# Mutations in a minibinder against a DUF86 protein

The target is a DUF86 domain-containing protein from the Bacteroidota/Chlorobiota group.

Target sequence: MLERLFKLETNIGELEKFQQKYQIDDLKNDLQVQWILRYGLFESIQIVIDISCHLAAKYNLGNAQTYSDCISLLKKEKYLSGEISERLLGMIGLRNILIHEYVAVDIGMLFGLLNHLDDFRQFASEIKDVV

Starting binder sequence: DEDEEDEEALSDADWDFLLRLIGYLTRLIQKGKPRRAIRVLREAIAKVTSPRLRRVLERILEYFEREFASDPELDAR

A model of the two together, with the target as the first chain:
């Protein structure tokens, strides 16, 4: 799990570099730049899911039927604060919606998530001592 | 008077609203209450002032209506 935390921090750093290098209009003109943003964000959310579900199993916090259950269990047992748990549940829900063909992907919406990368750092900070 | 142009990025307040709303809707669906999730989403769309946020939420509503509204047992609550 420590390697997943390092991967998450690496991804956050790359996404910060991306945010400094590109503006929203650059994304509208370059499909490959859009792919980088999508992959970087979705991989970071997946790492949060993977770590959360691992911790729920490691500490036997309950049965998780969905990825969102893993976050909810960590919140219930106070491994995560209520505030970060709510934002992470939102990100997981949004990821699940955006991977379906029925939701139009607004690249500006994904670009706006770069303003919330600290949520990933806060997650890592809150669980680092128990991985 | 521009109907289809992207005038603005979502504000920080709009992002906070979106993430909290989606998290809440996800929990409702988890609890077997997808029809309530649809009603909450409709009410949220009515209150949203950002045209871009409204369009995003409307497309999410279309998805929810396809995935969940055809299951009347889930609507019994």
């Amino acid at each position: 799990m420590l390697e997943r935390l390092f991967k998450l921090e690496t991804n956050i750093g790359e996404l910060e570099k991306f945010q400094q290098k590109y503006q929203i209009d650059d994304l509208k003109n370059d499909l490959q730049v859009q792919w980088i943003l999508r992959y970087g964000l979705f991989e970071s959310i997946q790492i949060v899911i993977d770590i959360s579900c691992h911790l729920a199993a490691k500490y036997n916090l309950g049965n998780a039927q969905t990825y969102s259950d893993c976050i909810s269990l960590l919140k219930k047992e106070k491994y995560l604060s209520g505030e970060i748990s709510e934002r992470l549940l939102g990100m997981i829900g949004l990821r699940n919606i955006l991977i379906h063909e029925y939701v139009a992907v607004d690249i500006g919406m994904l670009f706006g998530l770069l303003n919330h990368l600290d949520d990933f750092r806060q997650f890592a900070s809150e669980i680092k001592d128990v991985v | 008077d521009e109907d289809e142009e992207d005038e603005e990025a979502l504000s920080d307040a709009d992002w906070d609203f979106l993430l909290r709303l989606i998290g809440y809707l996800t929990r409702l669906i988890q609890k077997g209450k997808p029809r309530r999730a649809i009603r909450v989403l409709r009410e949220a769309i009515a209150k949203v002032t950002s045209p871009r946020l409204r369009r995003v939420l409307e497309r999410i509503l279309e998805y929810f209506e396809r995935e969940f509204a055809s299951d009347p047992e889930l609507d019994a609550r």

Nothing here was measured: the structures and the effects on binding are all computed predictions.

## 1. Asp6Glu and Phe64Met

With Asp6Glu and Phe64Met, the binder is predicted to bind more weakly than the starting sequence, which remains the working design. Originally, loop residue Asp6 only grazes the target's Lys28, while Phe64 in helix 3 rests against the target's Ile97. The variant cannot be placed reliably on the target. Flexible methionine may cover Ile97 less well than a ring, but the two mutations cannot be separated.

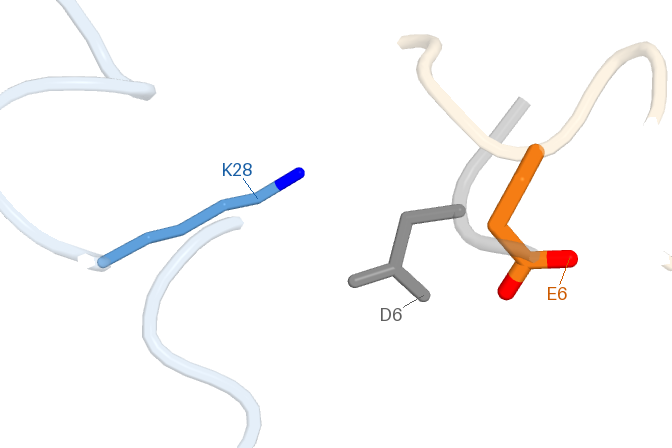
Asp6Glu near the target's Lys28, with the old side chain in gray, the new one in orange and target residues in blue. These views use one predicted model apiece and draw its polar contacts as dashes; a bond that most other predictions lack is treated as absent in the text.

## 2. Tyr63Asp

Tyr63Asp is predicted to weaken binding and is discarded. In helix 3, the tyrosine lies against the target's Ile97 and His100; with aspartate, no dependable binding arrangement emerges. A short, charged side chain probably cannot replace the ring's cover of this partly hydrophobic patch.

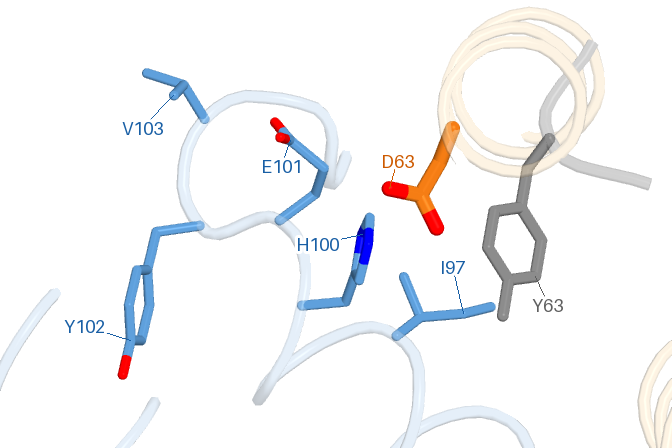
Tyr63Asp with target residues Ile97, His100, Glu101, Tyr102 and Val103.

## 3. Arg52Leu and Tyr63Trp

Combining Arg52Leu and Tyr63Trp in helix 3 gives a predicted loss, and neither is kept. Leucine cannot reproduce the salt bridge from Arg52 to the target's Asp106, and tryptophan may be too bulky where Tyr63 meets the target's Ile97 and His100. The variant's position on the target is uncertain, and either mutation could be responsible.

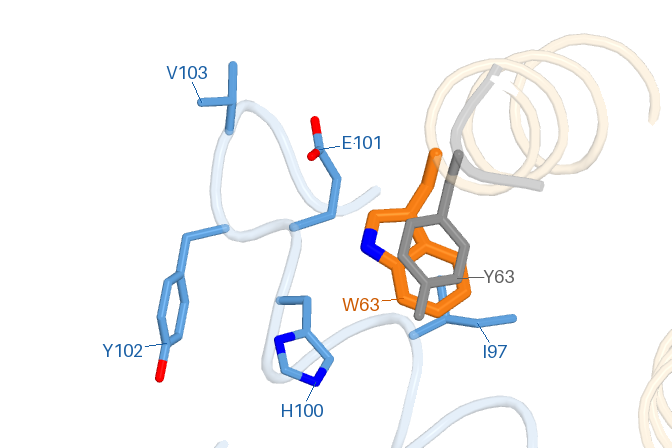
Tyr63Trp beside the target's Ile97, His100, Glu101, Tyr102 and Val103.

## 4. Val56Thr and Phe64Tyr

Val56Thr with Phe64Tyr leaves predicted binding about the same, so the working design stands. Both helix 3 residues keep their target partners, Met109 for position 56 and Ile97 for position 64. Each mutation introduces a hydroxyl while roughly preserving shape, which may explain the tolerance. New contacts from the binder's Leu19 and Gln30, to the target's Arg87 and Ser68 respectively, bring no evident benefit.

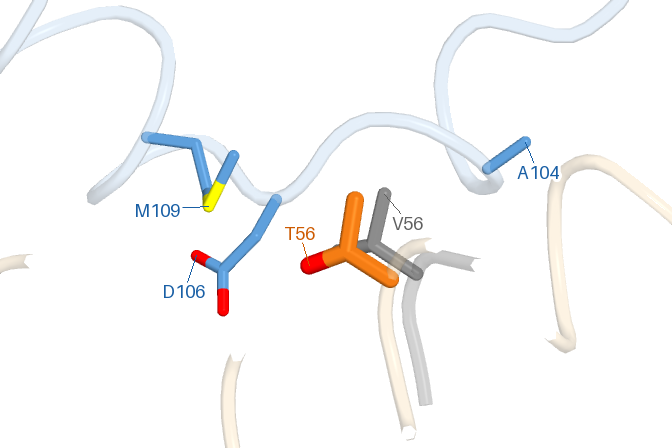
Val56Thr with the target's Ala104, Asp106 and Met109.

## 5. Ile22Tyr

The Ile22Tyr variant is predicted to bind more weakly and is set aside. Ile22, in helix 1, fits against the target's Gly90, Gly93 and Ile97. Glycines have no side chain, so they let a neighboring helix approach closely. A long tyrosine probably obstructs that approach, although the modelled complex is too uncertain to show this.

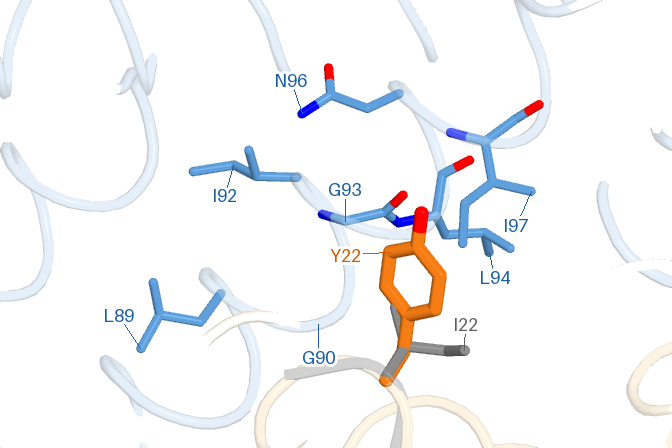
Ile22Tyr, with the variant laid onto the earlier design's pose, near target residues including Gly90, Gly93 and Ile97.

## 6. Asp12Glu and Gln30Glu

Asp12Glu and Gln30Glu, both in helix 1, bring a large predicted gain, and the variant becomes the working design. Position 12 stays peripheral: aspartate brushes the target's Asn115 and His116, glutamate only His116. Gln30 hydrogen-bonds to the target's Thr66 and Asp69, whereas Glu30 bonds to Thr66 and Ser68 and also nestles against Thr66. The binder's Leu19 additionally reaches the target's Arg87.

A carboxylate is a good acceptor for threonine and serine hydroxyls, making Glu30 a plausible source of the gain, but neither mutation is tested alone.

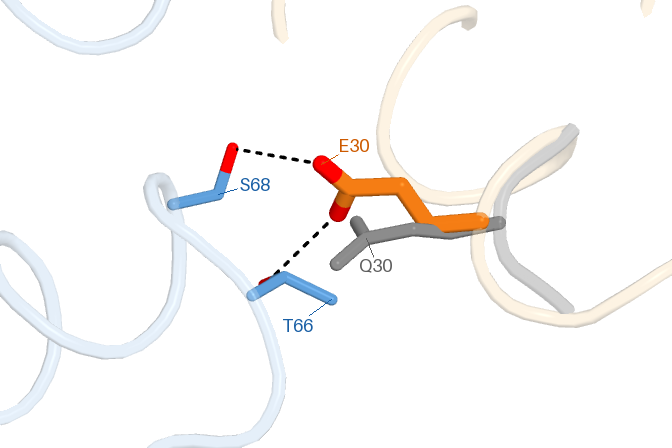
Gln30Glu with the target's Thr66 and Ser68, the old binder being laid onto the new pose.

## 7. Arg52Tyr

Arg52Tyr is predicted to strengthen binding and joins the working design. By this stage Arg52, in helix 3, has no stable target contact, its original salt bridge having lapsed. Tyrosine lies against the target's Asp106 and hydrogen-bonds both to that residue and to the backbone of Met109. A rigid ring bearing a hydroxyl appears to suit this site better than a flexible arginine.

Elsewhere, the binder's Arg59 forms a salt bridge with Asp106, its Tyr63 reaches the target's Ala104, and its Arg20 settles against the target's Glu86.

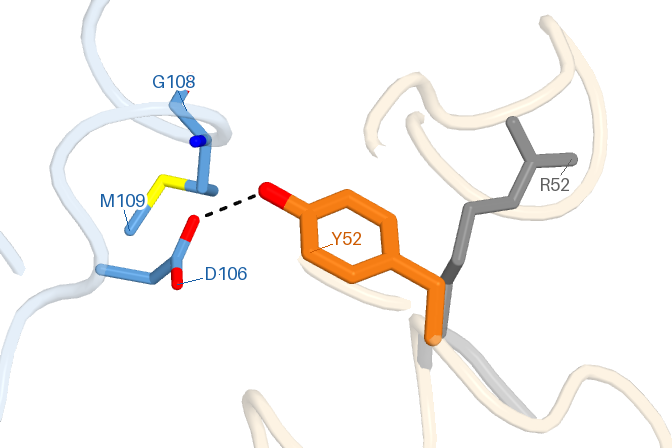
Arg52Tyr beside the target's Asp106, Gly108 and Met109.

## 8. Arg27Glu and Phe64Lys

A predicted loss follows Arg27Glu and Phe64Lys, and both are dropped. Position 27 in helix 1 only skims the target, near Ser68 and Leu89, before and after. Lys64, however, gives up the phenylalanine's contact with the target's Ile97. The binder's Leu19 also shifts from the target's Met91 to Leu94, and its Arg20 and Val56 lose close contacts. Replacing a hydrophobic ring with a charge is the likelier cause, though it is not isolated.

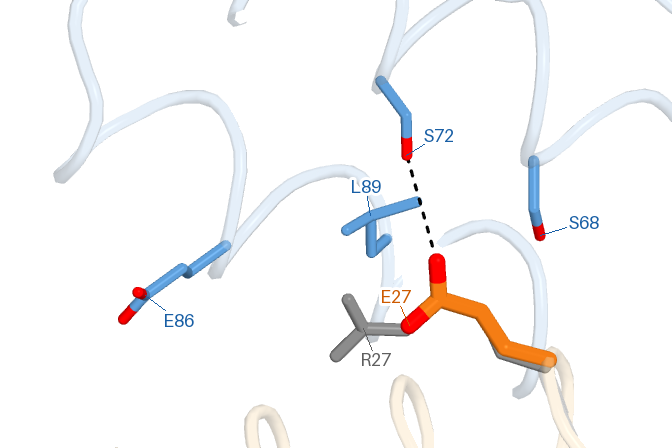
Arg27Glu near the target's Ser68, Ser72, Glu86 and Leu89.

## 9. Glu73Ala

Glu73Ala makes no appreciable difference to predicted binding and is not retained. This binder loop position has no lasting target contact as either residue, so its charge seems dispensable.

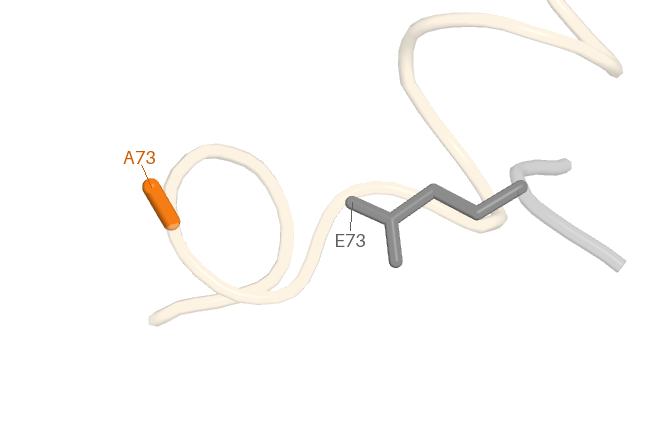
Glu73Ala, with the old binder laid onto the new pose and no target residue close enough to draw.

## 10. Asp3Glu and Trp15Val

With Asp3Glu and Trp15Val, the binder is predicted to bind more tightly, and both enter the working design. Loop position 3 makes no steady target contact either way. In helix 1, Trp15 covers the target's Met109, Gly112, Leu113 and His116; valine keeps all but Met109. The binder's Leu10 now returns to Met109, its Asp16 regains a salt bridge with the target's Arg87, and its Glu12 forms a backbone hydrogen bond with His116.

The smaller side chain may let helix 1 seat better, outweighing the loss of the binder's Tyr52 bond to the Met109 backbone and its Ile60 contact with the target's Ile97. A contribution from Asp3Glu cannot be excluded.

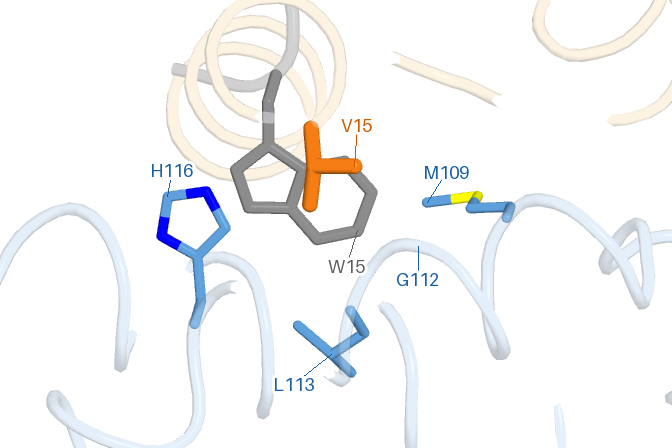
Trp15Val against the target's Met109, Gly112, Leu113 and His116.

## 11. Leu19Arg

Leu19Arg is predicted to weaken binding greatly and is rejected. In helix 1, Leu19 sits among the target's Arg87, Gly90, Met91 and Leu113. Arginine gains a hydrogen bond to the target's His116 and a salt bridge to Asp119, but leaves Gly90 and Met91 and brings positive charge close to Arg87.

The binder also loses the Asp16 salt bridge and the Glu12 backbone bond, while its Ile22 moves from the target's Gly90 to Met109. The new polar contacts apparently cannot repay the repulsion and the lost hydrophobic fit.

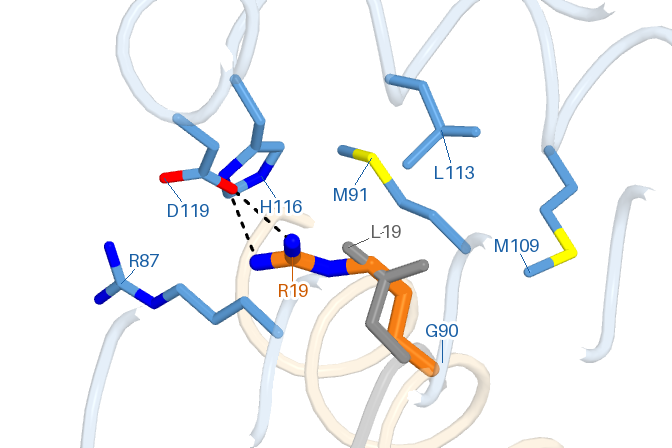
Leu19Arg among target residues including Arg87, Gly90, Met91, His116 and Asp119.

## 12. Val15Phe and Phe68His

Val15Phe with Phe68His produces a large predicted loss, leaving the working design unchanged. Position 68 in helix 3 has no stable target contact as either residue. Phe15 keeps valine's partners and adds the target's Met109, much as tryptophan did. Meanwhile the binder's Leu10 leaves Met109, and the Glu12 backbone bond and Asp16 salt bridge disappear. The ring may crowd out its neighbors, although His68 could also affect the binder's fold.

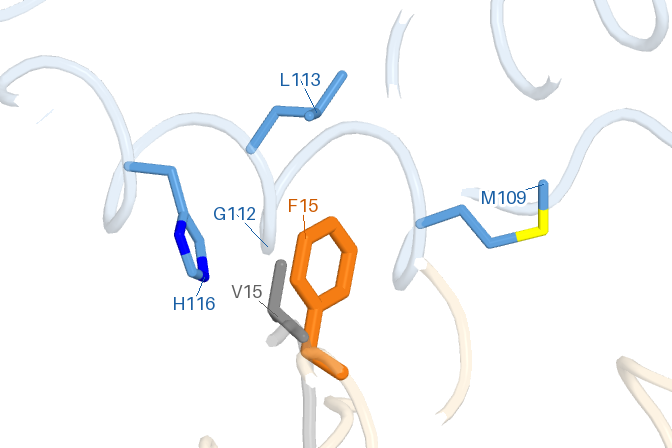
Val15Phe with the target's Met109, Gly112, Leu113 and His116.

## 13. Glu7Arg

Predicted binding is essentially unchanged by Glu7Arg, which is not adopted. Neither side chain in this binder loop holds a target contact, which probably explains why even a charge reversal is tolerated.

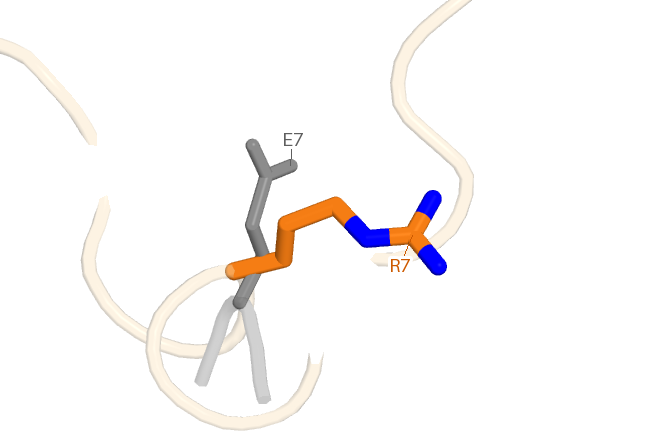
Glu7Arg, with no target residue near enough to draw.

## 14. Glu7Arg and Glu43Arg

Pairing Glu7Arg with Glu43Arg has little effect on predicted binding, and the working design stays. Like position 7, position 43 in helix 2 does not engage the target before or after mutation. Extra positive charge at these sites seems unimportant, as does a new contact between the binder's Ile22 and the target's Met109.

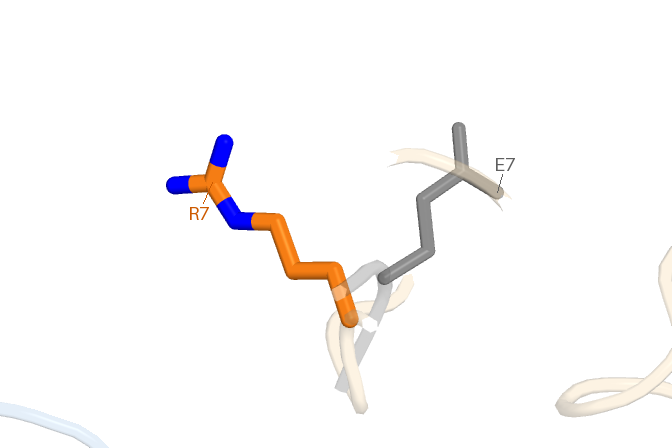
Glu7Arg, with no target residue in drawing range.

## 15. Glu7Arg and Val15Phe

The variant carrying Glu7Arg and Val15Phe is predicted to bind far more weakly and is discarded. Arg7 stays clear of the target, while Phe15 again extends to the target's Met109. The same Leu10, Glu12 backbone and Asp16 interactions vanish from the binder, although Glu12 finds another hydrogen bond to the target's His116.

Since Glu7Arg alone is neutral, the loss points to Val15Phe. Together with the gain accompanying Trp15Val, this suggests that a large ring here disturbs the seating of helix 1.

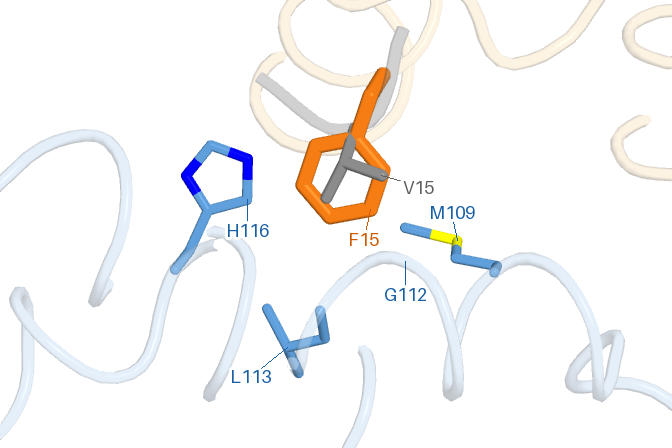
Val15Phe beside target residues Met109, Gly112, Leu113 and His116.

## 16. Glu7Arg and Phe64Tyr

Glu7Arg with Phe64Tyr yields neither a clear predicted gain nor a loss, and is not carried forward. Arg7 now just grazes the target's Ile24 and Asp25. Tyr64 preserves the contact with the target's Ile97, and the binder's Leu18 and Ile60 pick up the target's Leu94 and Ile97, respectively. An aromatic ring may be what counts at position 64, since both tyrosine variants hold steady while those containing methionine or lysine fall back.

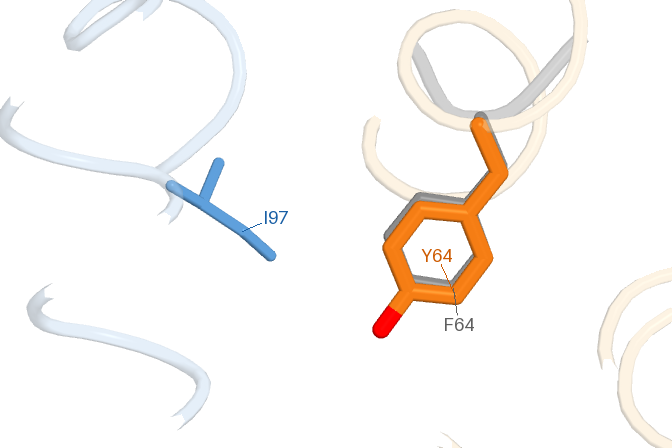
Phe64Tyr against the target's Ile97.

## 17. Glu7Arg and Asp16Leu

With Glu7Arg and Asp16Leu, predicted binding stays about level, and neither is kept. Arg7 makes no steady target contact. In helix 1, Leu16 exchanges aspartate's salt bridge with the target's Arg87 for contact with His116. The binder's Glu12 backbone bond and its Leu19 contact with Arg87 go, but its Ile22 reaches the target's Met109 and its Arg20 no longer sits near the like-charged Arg87. These changes may cancel, suggesting that the salt bridge is replaceable.

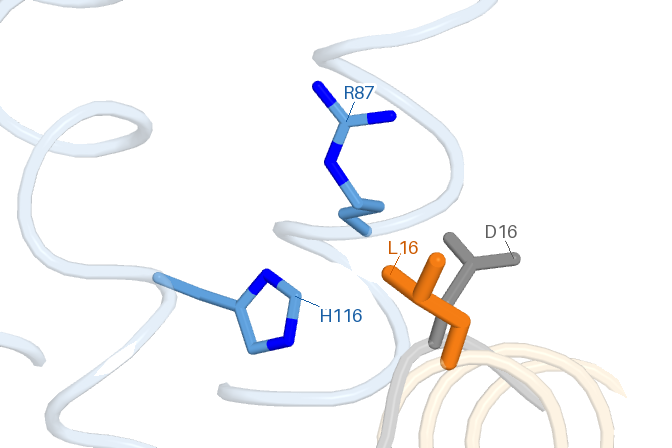
Asp16Leu with the target's Arg87 and His116.

## The final design

The best design overall is variant 10, carrying Asp3Glu, Asp12Glu, Trp15Val, Gln30Glu and Arg52Tyr. It has a confidently modelled interface and is predicted to bind much more tightly than the starting binder.

Final binder sequence: DEEEEDEEALSEADVDFLLRLIGYLTRLIEKGKPRRAIRVLREAIAKVTSPYLRRVLERILEYFEREFASDPELDAR

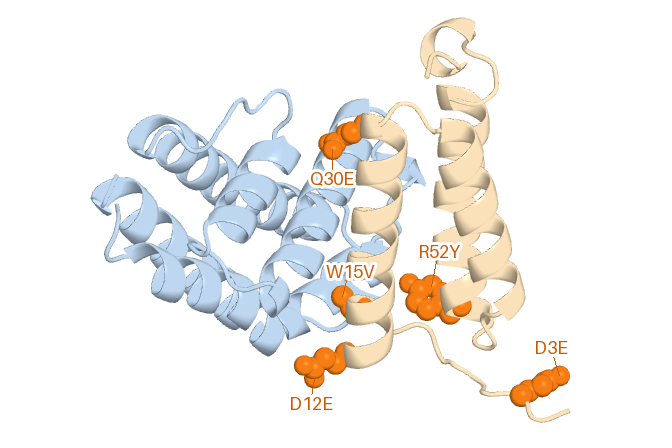
The whole final complex, with the target in pale blue, the binder in pale orange and side chains that differ from the start as orange spheres.

## What the target wants from a binder

Along binder helix 1, the predictions favor aliphatic side chains of modest size: Val15 against the target's Gly112, Leu113 and His116, Leu19 against Gly90, Met91 and Leu113, and Ile22 over Gly90 and Gly93. The binder's Leu10, Leu18 and Val56 cover the target's Met109. In helix 3, aromatic rings are favored, with Tyr63 and either phenylalanine or tyrosine at position 64 meeting the target's Ile97.

Among polar contacts, the predictions favor Tyr52 hydrogen-bonding to the target's Asp106 and, with less certain individual credit, Glu30 facing the target's Thr66 and Ser68. The binder's Asp16 and Arg20 pair with the target's Arg87 and Glu86, though leucine can stand in at position 16. Charge changes at binder positions 7, 43 and 73 offer no predicted benefit.

The substitutions to avoid, on these predictions, are large rings at binder positions 15 and 22, arginine at 19, aspartate at 63 and probably lysine at 64. Side chains that fit the shallow hydrophobic surface without displacing their neighbors are favored over those that merely reach more of it.